# Reading a nanobody interface, round by round

The target, a DUF4440 domain-containing protein from Acinetobacter: MNKELIEQFEQSRFQALLDQDYELFKHLCDPDLTYVHSSGKVDNLNQYFEKLQNNYYEYLKIDYKINKVQIFDELVLVYAHFNAELLIQKQPATLNNLILAVLKRNGDELKLLASQPTPIK

The starting binder, a nanobody (VHH): QVQLVESGGGLVQPGGSLRLSCVASGFTLSFATMNWFRQAPGKEREFVAGVYWLDDYLYYADSVKGRFTVSRDDAKNTVYLQMNSLKPEDTGVYYCKRSDIKDFSSLWGQGTQVTVSS

Co-folded model of the target and the binder:
Amino acid sequence: MNKELIEQFEQSRFQALLDQDYELFKHLCDPDLTYVHSSGKVDNLNQYFEKLQNNYYEYLKIDYKINKVQIFDELVLVYAHFNAELLIQKQPATLNNLILAVLKRNGDELKLLASQPTPIK
Amino acid sequence: QVQLVESGGGLVQPGGSLRLSCVASGFTLSFATMNWFRQAPGKEREFVAGVYWLDDYLYYADSVKGRFTVSRDDAKNTVYLQMNSLKPEDTGVYYCKRSDIKDFSSLWGQGTQVTVSS
């Protein structure tokens, strides 16, 4: 496991959102996903996936800069700055967050297990 | 120097089949996420099918599941789209895209026309 694989995984999961490639996105998530939105709402994998498929969220542009990575035997912690332009229920919105992403590890295979944002004012 | 070239498009009757090829130059496909997109006249470009860079996981738009098959041949540095049971709704320009480029940039092919008509 190295930083380049982690970067390519994170790139892949966000590109799937941009391409509206939601079957791939679901494949890149752990079944026990906990996804916290900047509003404070919490989705599991099925809830977030259904929102994506129904165009509740439509991601238009993403900038993602990894600041720090911590690699353990079963987990990877990714600390990053996340900017996005998106539609929420067809209304334009922007996000500017610091994110902790927790990735579950099986060898070189990664799955998103948790995402926790902190909005930047 | 780095490019994708699609081929295999053409005119086919409803119910027919076509096989599209996408040949990569300047990089190795074996560790790249590759997608097929299509664009019908007057419509937005839409996702069709793809293959993930790590585990060769295959994924499809609902409209093509069971009819289309994506595959990768690493020895030929080529991605294929086998299209069976074609419908008029499948008409459009089909593009190959590399979707795992850093900073969310995209590498697109030039496209190949598929026309399904009686």

The site is largely helical. It combines hydrophobic target residues (L5, F14, L18, L24, L28) with polar ones (Q8, Q11, S12, Q15, H27) and acidic ones (including D19, D21 and E109). The nanobody approaches with its three binding loops, CDR1 to CDR3, and some framework residues. Numbering is sequential along each chain, without an antibody scheme.

All structures and binding effects here are computed and would need confirming by experiment. Mutations are always in the binder, and each round is compared with the best design so far.

## CDR2 and the loops around it

Round 1. What does D55T+Y57N do in CDR2?

Result: Predicted binding is greatly reduced. Binder D55 hydrogen-bonded to target H27, though close to the like charge of target E109, and binder Y57 rested against target L24 and H27. The variant cannot be placed reliably, so any relief of repulsion may be outweighed by losing the ring or the hydrogen bond.

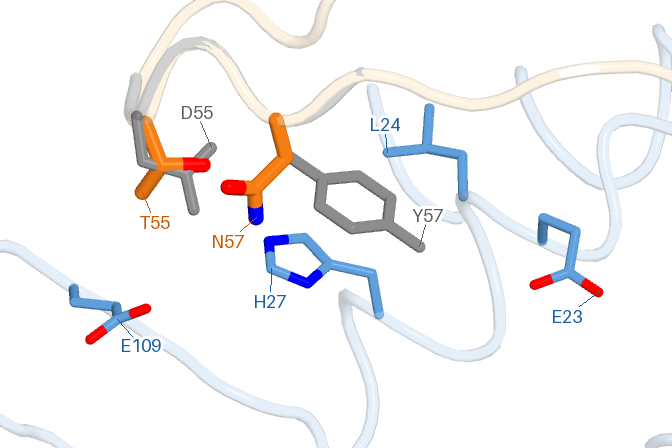
D55T+Y57N overlaid on the earlier pose near target L24, H27 and E109, with old side chains gray, new ones orange and target residues blue. In every panel, a dashed line is a polar contact in that particular model; the text counts only contacts that most of the models share.

Round 2. How does Y52I+W53E, also in CDR2, fare?

Result: It scores far below the starting design. Binder Y52 covered target L24 and L28, while binder W53 lay against target L5 and Q8 and hydrogen-bonded to S12. No dependable complex emerges. Removing both rings and adding an acid beside an acidic site could each contribute.

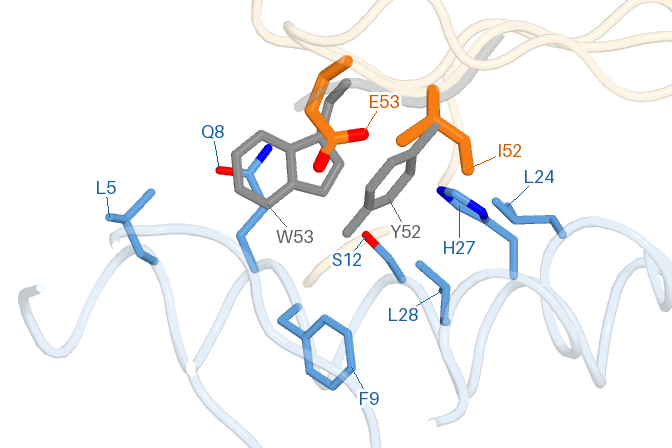
Y52I+W53E overlaid on the earlier pose, with target L5, Q8, S12, L24 and L28.

Round 3. What follows from Y52K in CDR2 with S99F+K102T in CDR3?

Result: The combination is predicted to weaken binding sharply, and its placement is uncertain. Lysine brings a charge to the target's L24 and L28, and phenylalanine cannot reproduce the hydrogen bond from binder S99 to target D19. Binder K102 only grazed target Q11, making it a less obvious suspect.

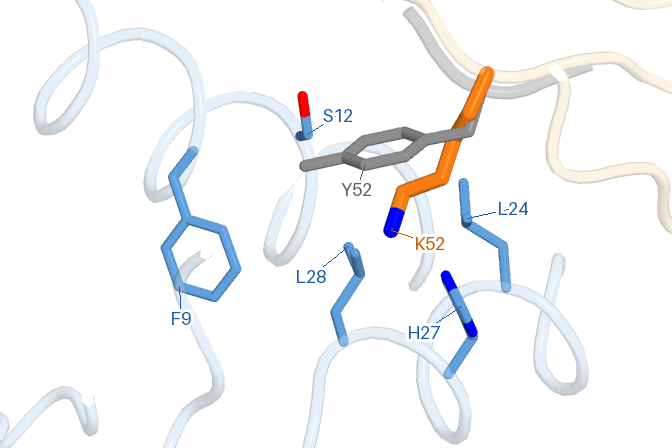
Y52K overlaid on the earlier pose, with target L24, H27 and L28.

Round 4. What about F31W+W53Q+F104S, one mutation in each loop?

Result: Predicted binding falls steeply, with no trustworthy arrangement of the chains. Binder F31 bonded to target Q8 through its backbone, which tryptophan could in principle preserve. Binder F104, however, spread across target Q11, F14, Q15, L18, I62 and Y64, a surface serine is too small to cover. That is a plausible cause, although the W53 ring goes too.

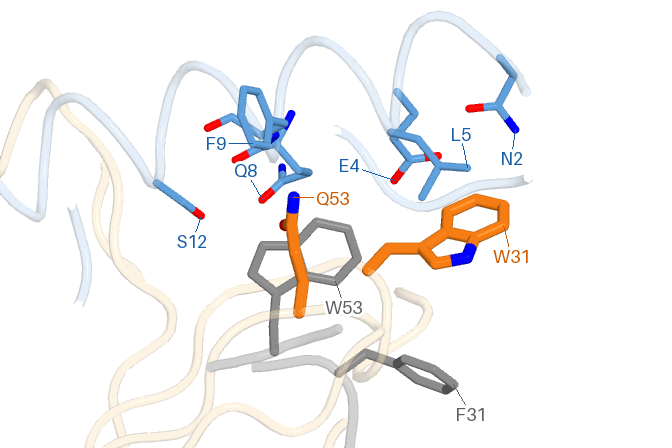
F31W+W53Q beside target E4, L5, Q8 and S12.

Round 5. What happens with W53G+L58E in CDR2 and I101L in CDR3?

Result: Predicted binding is essentially unchanged, and the starting design stays. Glycine gives up the contacts of binder W53, position 58 has no lasting contact either way, and binder L101 keeps the backbone hydrogen bond to target Q11. Binder L54 shifts from target E109 to Q8, while binder Y57 leaves target L24 and binder K65 loses its salt bridge to target E23. W53 thus appears dispensable in this setting.

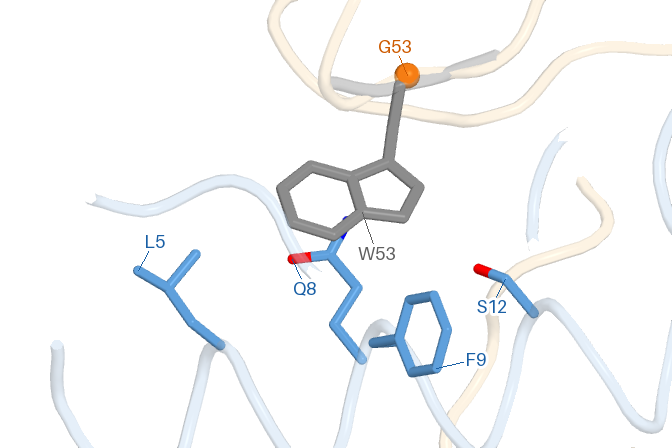
W53G beside target L5, Q8, F9 and S12.

Round 6. Where does N35K in CDR1 with W53Q+L54H in CDR2 lead?

Result: This variant scores far below the best design so far. Binder N35 sat just within reach of target D19 and D21, so lysine might seem a good partner, but the complex cannot be modelled with confidence. The longer chain may not fit, or the target may disfavor polar replacements at binder 53 and at 54, which touched target E109.

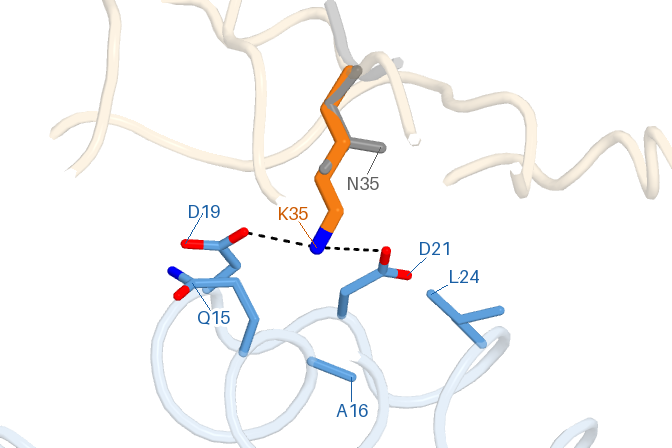
N35K beside target Q15, D19, D21 and L24.

Round 7. What is the effect of Y52I in CDR2 with S99H in CDR3?

Result: Predicted binding is again much reduced, and the pose is unresolved. Isoleucine is hydrophobic but lacks tyrosine's reach across target L24 and L28. Histidine can form hydrogen bonds, yet may be too bulky where binder S99 met target D19.

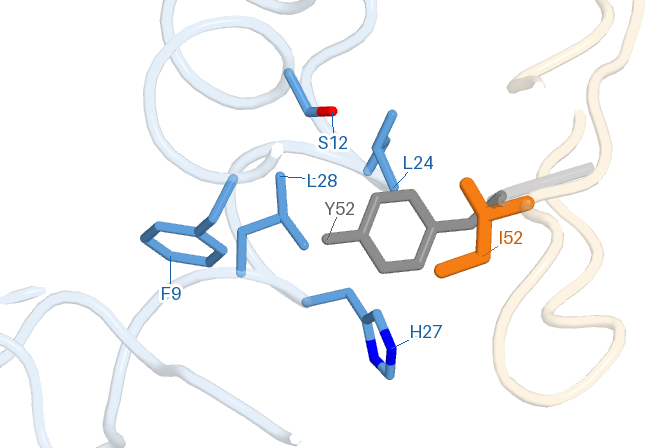
Y52I overlaid on the earlier pose, with target S12, L24 and L28.

Round 8. How does F31L in CDR1 combine with Y52P+Y59H in CDR2?

Result: Together they are predicted to weaken binding severely. With no reliable structure, the explanation is tentative. Proline may distort CDR2 as well as uncovering target L24 and L28, histidine offers less surface where binder Y59 met target D21 and L24, and binder 31 loses its ring near target Q8.

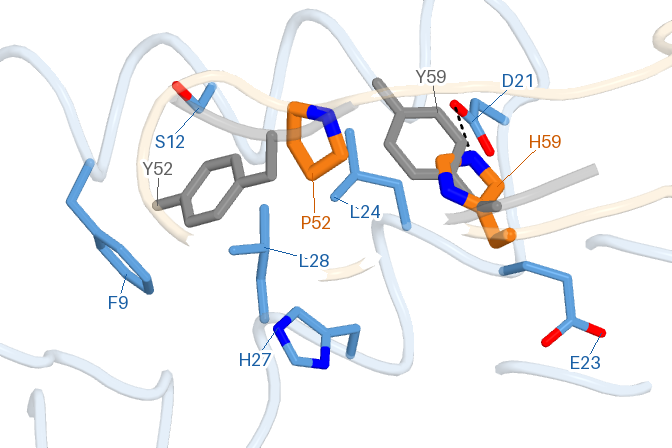
Y52P+Y59H beside target D21, L24, H27 and L28.

## Side chains at binder positions 52, 54 and 104

Round 9. What does Y52F+F104Y do, removing a hydroxyl in CDR2 and adding one in CDR3?

Result: It scores far below the starting design. Binder F52 still covers target L24 and L28 and adds S12. Binder Y104 keeps target Q11, F14 and L18 but loses Q15, I62 and Y64, suggesting that the hydroxyl fits poorly. Contacts from binder F37, L54 and K65 also disappear, and neither mutation is tested alone.

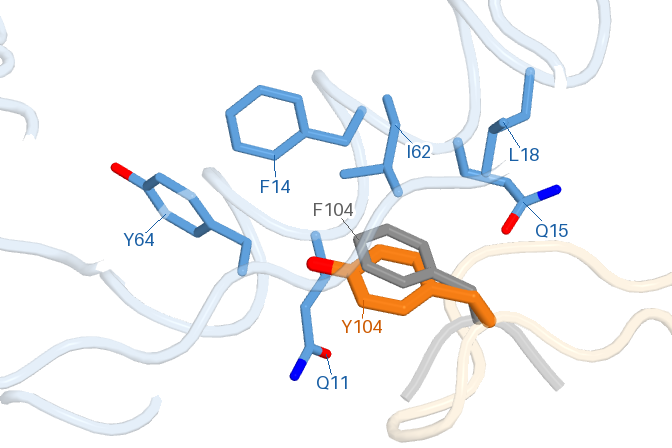
F104Y beside target Q11, F14, Q15, L18, I62 and Y64.

Round 10. What does L54F do by itself in CDR2?

Result: It is predicted to strengthen binding greatly and is carried forward. Leucine touched target E109, whereas phenylalanine lies against both D108 and E109. Binder D103 also gains a backbone hydrogen bond to target Q11. Acidic side chains contain nonpolar carbons, and a broad ring probably covers these better than leucine does.

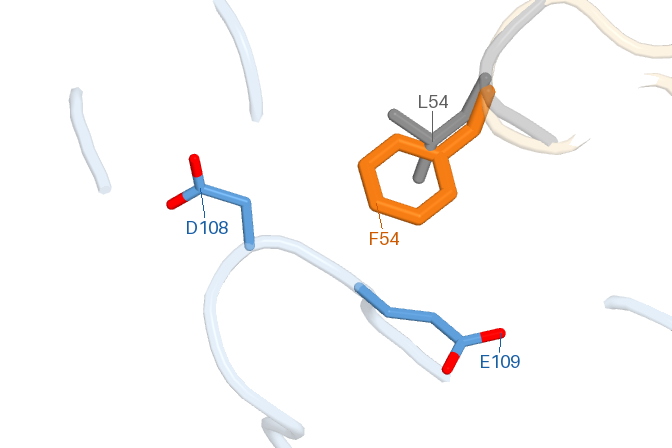
L54F beside target D108 and E109.

## The loops along the target's helices

Round 11. What comes of T33I+D55E+I101P, spread over all three loops?

Result: Predicted binding is improved, and all three mutations are kept. Binder T33 only brushed target S12, but isoleucine reaches Q15 and L24. Binder P101 retains the backbone hydrogen bond to target Q11 and nestles against Q11, S12 and Q15, perhaps also stiffening CDR3. Binder E55 has no lasting contact, shedding both the bond to target H27 and the repulsion from E109.

Binder F31 now rests on target E4 and Q8, and binder Y52 on target S12, while framework F37, F47 and K65 lose contacts. Closer loop packing seems to outweigh those losses, though no single mutation can take the credit.

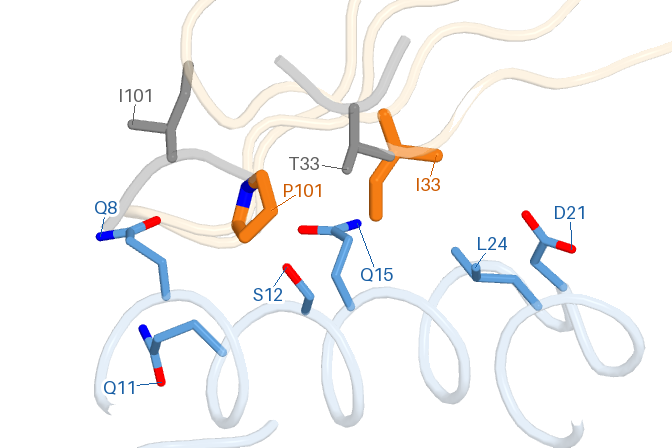
T33I+I101P beside target Q11, S12, Q15 and L24.

Round 12. How does I33T+W53F+K102R, again one per loop, compare?

Result: Predicted binding drops substantially. Binder T33 loses target Q15 and scarcely reaches L24, and binder F53 keeps only target Q8. Binder R102 stays as peripheral as lysine was. Binder F31 also leaves target E4 and Q8. New contacts from binder N35 and F47 around target D21 apparently cannot compensate for the looser fit along the helix.

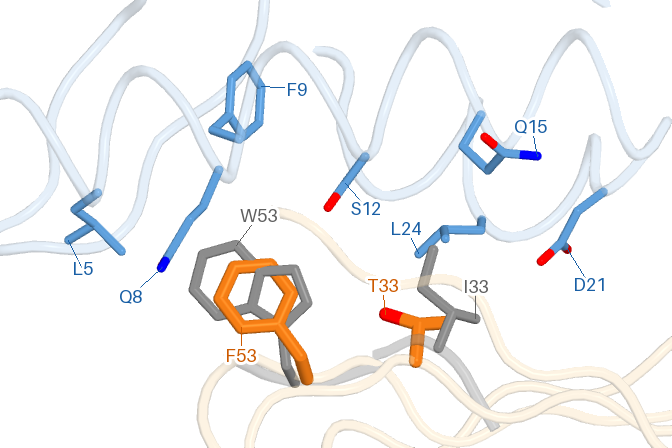
I33T+W53F beside target L5, Q8, S12, Q15 and L24.

Round 13. What does S30R+A32S do in CDR1?

Result: It scores above the best design so far and takes its place. Binder S30 had no steady partner, but the long, positive arginine forms a salt bridge with target E4. Position 32 stays out of contact. Binder F31 adds target L5 and binder I33 adds target S12, while binder P101 loses target Q15. The salt bridge is the likeliest explanation, although S32 could affect loop shape.

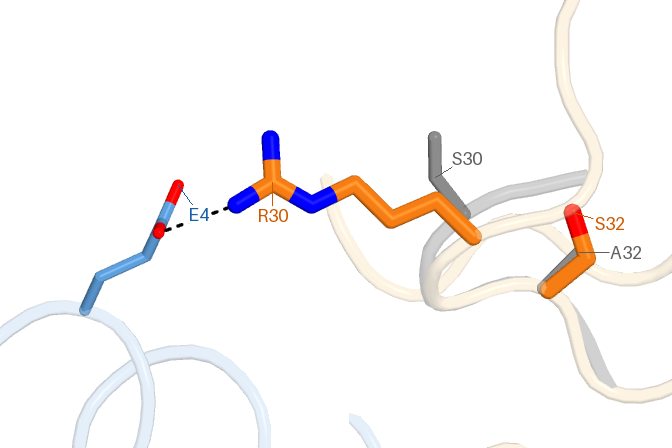
S30R+A32S with target E4.

Round 14. What happens with R30F in CDR1 and P101Q in CDR3?

Result: A large loss of binding is predicted. Binder F30 finds no replacement for the salt bridge to target E4. Binder Q101 hydrogen-bonds to target S12 but gives up proline's packing and its backbone bond to Q11, and binder K102 loses its own backbone bond to that residue. One new polar contact seems a poor exchange.

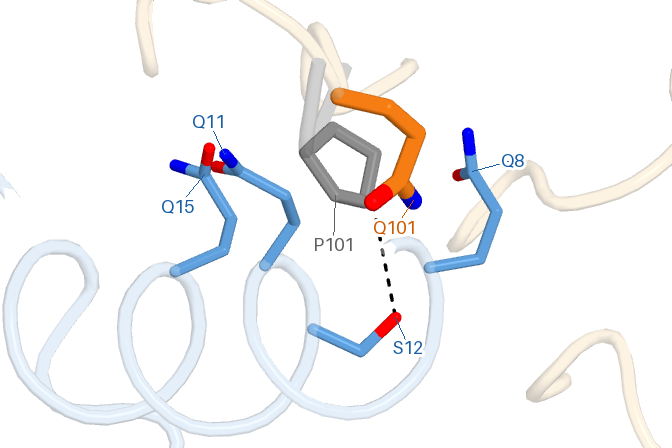
P101Q beside target Q8, Q11, S12 and Q15.

Round 15. And W53F+F54L in CDR2 with K102R in CDR3?

Result: Predicted binding is reduced. Binder F53 has no stable contact, binder L54 leaves target D108 and E109, and binder R102 lacks the backbone bond to target Q11. Binder F31 and I33 lose some packing too. Binder Y52 and E55 gain hydrogen bonds to target S12 and H27 respectively, but E55 also nears the like-charged target E109. Losing the ring at 54 probably contributes, given round 10.

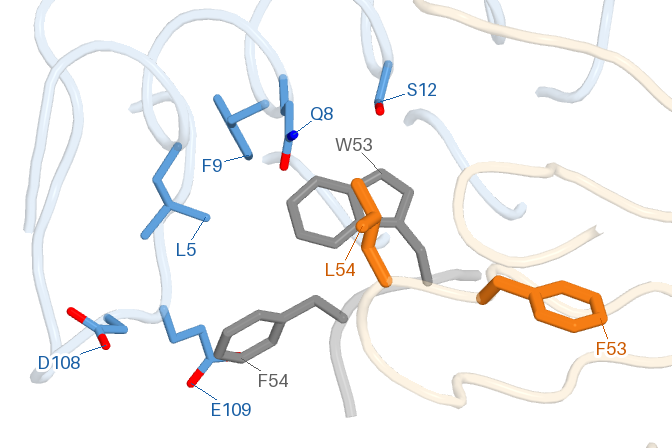
W53F+F54L with target L5, Q8, S12, D108 and E109.

## Binder position 97 and the other loops

Round 16. What is the effect of F31A in CDR1 with K97S in CDR3?

Result: The pair scores far below the best design so far and yields no credible pose. Alanine cannot span target E4, L5 and Q8 as binder F31 did, and serine cannot replace the salt bridge from binder K97 to target D19. Either loss could matter.

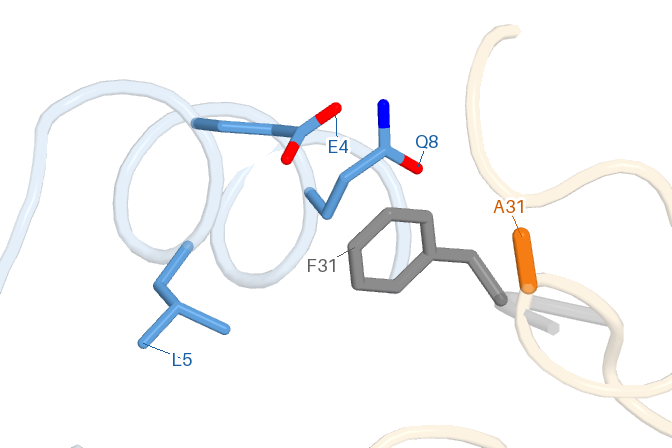
F31A overlaid on the earlier pose, with target E4, L5 and Q8.

Round 17. How does F54I in CDR2 fare with K97M in CDR3?

Result: These mutations are predicted to weaken binding greatly, leaving the binder's position uncertain. Methionine approximates lysine's shape without its charge, suggesting that target D19 needs a positive partner. However, isoleucine also removes the ring beside target D108 and E109, so the effects cannot be separated.

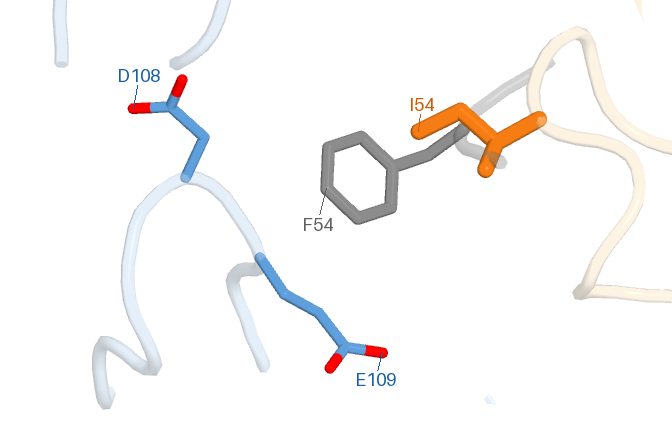
F54I overlaid on the earlier pose, with target D108 and E109.

## The whole interface

The best design overall comes from round 13 and carries S30R+A32S+T33I+L54F+D55E+I101P. It has a confidently modelled interface, and its predicted binding is far better than that of the starting design.

Its sequence: QVQLVESGGGLVQPGGSLRLSCVASGFTLRFSIMNWFRQAPGKEREFVAGVYWFEDYLYYADSVKGRFTVSRDDAKNTVYLQMNSLKPEDTGVYYCKRSDPKDFSSLWGQGTQVTVSS

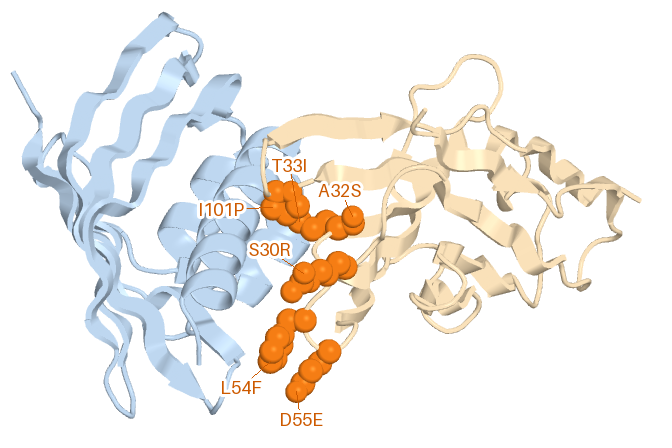
The final complex, with the target pale blue, the binder pale orange and side chains that differ from the start shown as orange spheres.

## What this target wants from a binder

The predictions favor aromatic coverage. Binder F54 beside target D108 and E109 has the clearest support, because it is the only mutation tested alone. Evidence from combined changes also favors binder F31 against target E4, L5 and Q8, binder Y52 over target L24 and L28, and binder F104 by target F14, L18 and I62. Binder Y57 and Y59 extend this surface to target H27 and D21. Binder W53 makes good contacts, but is not always required.

Between the rings, the models favor compact nonpolar side chains, I33 and P101, along the target helix bearing Q11, S12 and Q15, with the CDR3 backbone bonded to target Q11. They also favor positive partners for specific acids, binder R30 for target E4 and binder K97 for target D19, with a small hydrogen-bond donor at binder 99.

On these predictions, avoid shrinking the rings at binder 31, 52, 54 and 104, adding a hydroxyl at 104, enlarging 99 or neutralizing 97. Positive charge alone is no guarantee, as the variant carrying N35K shows. Most of these cautions come from grouped mutations, so they are leads to test individually.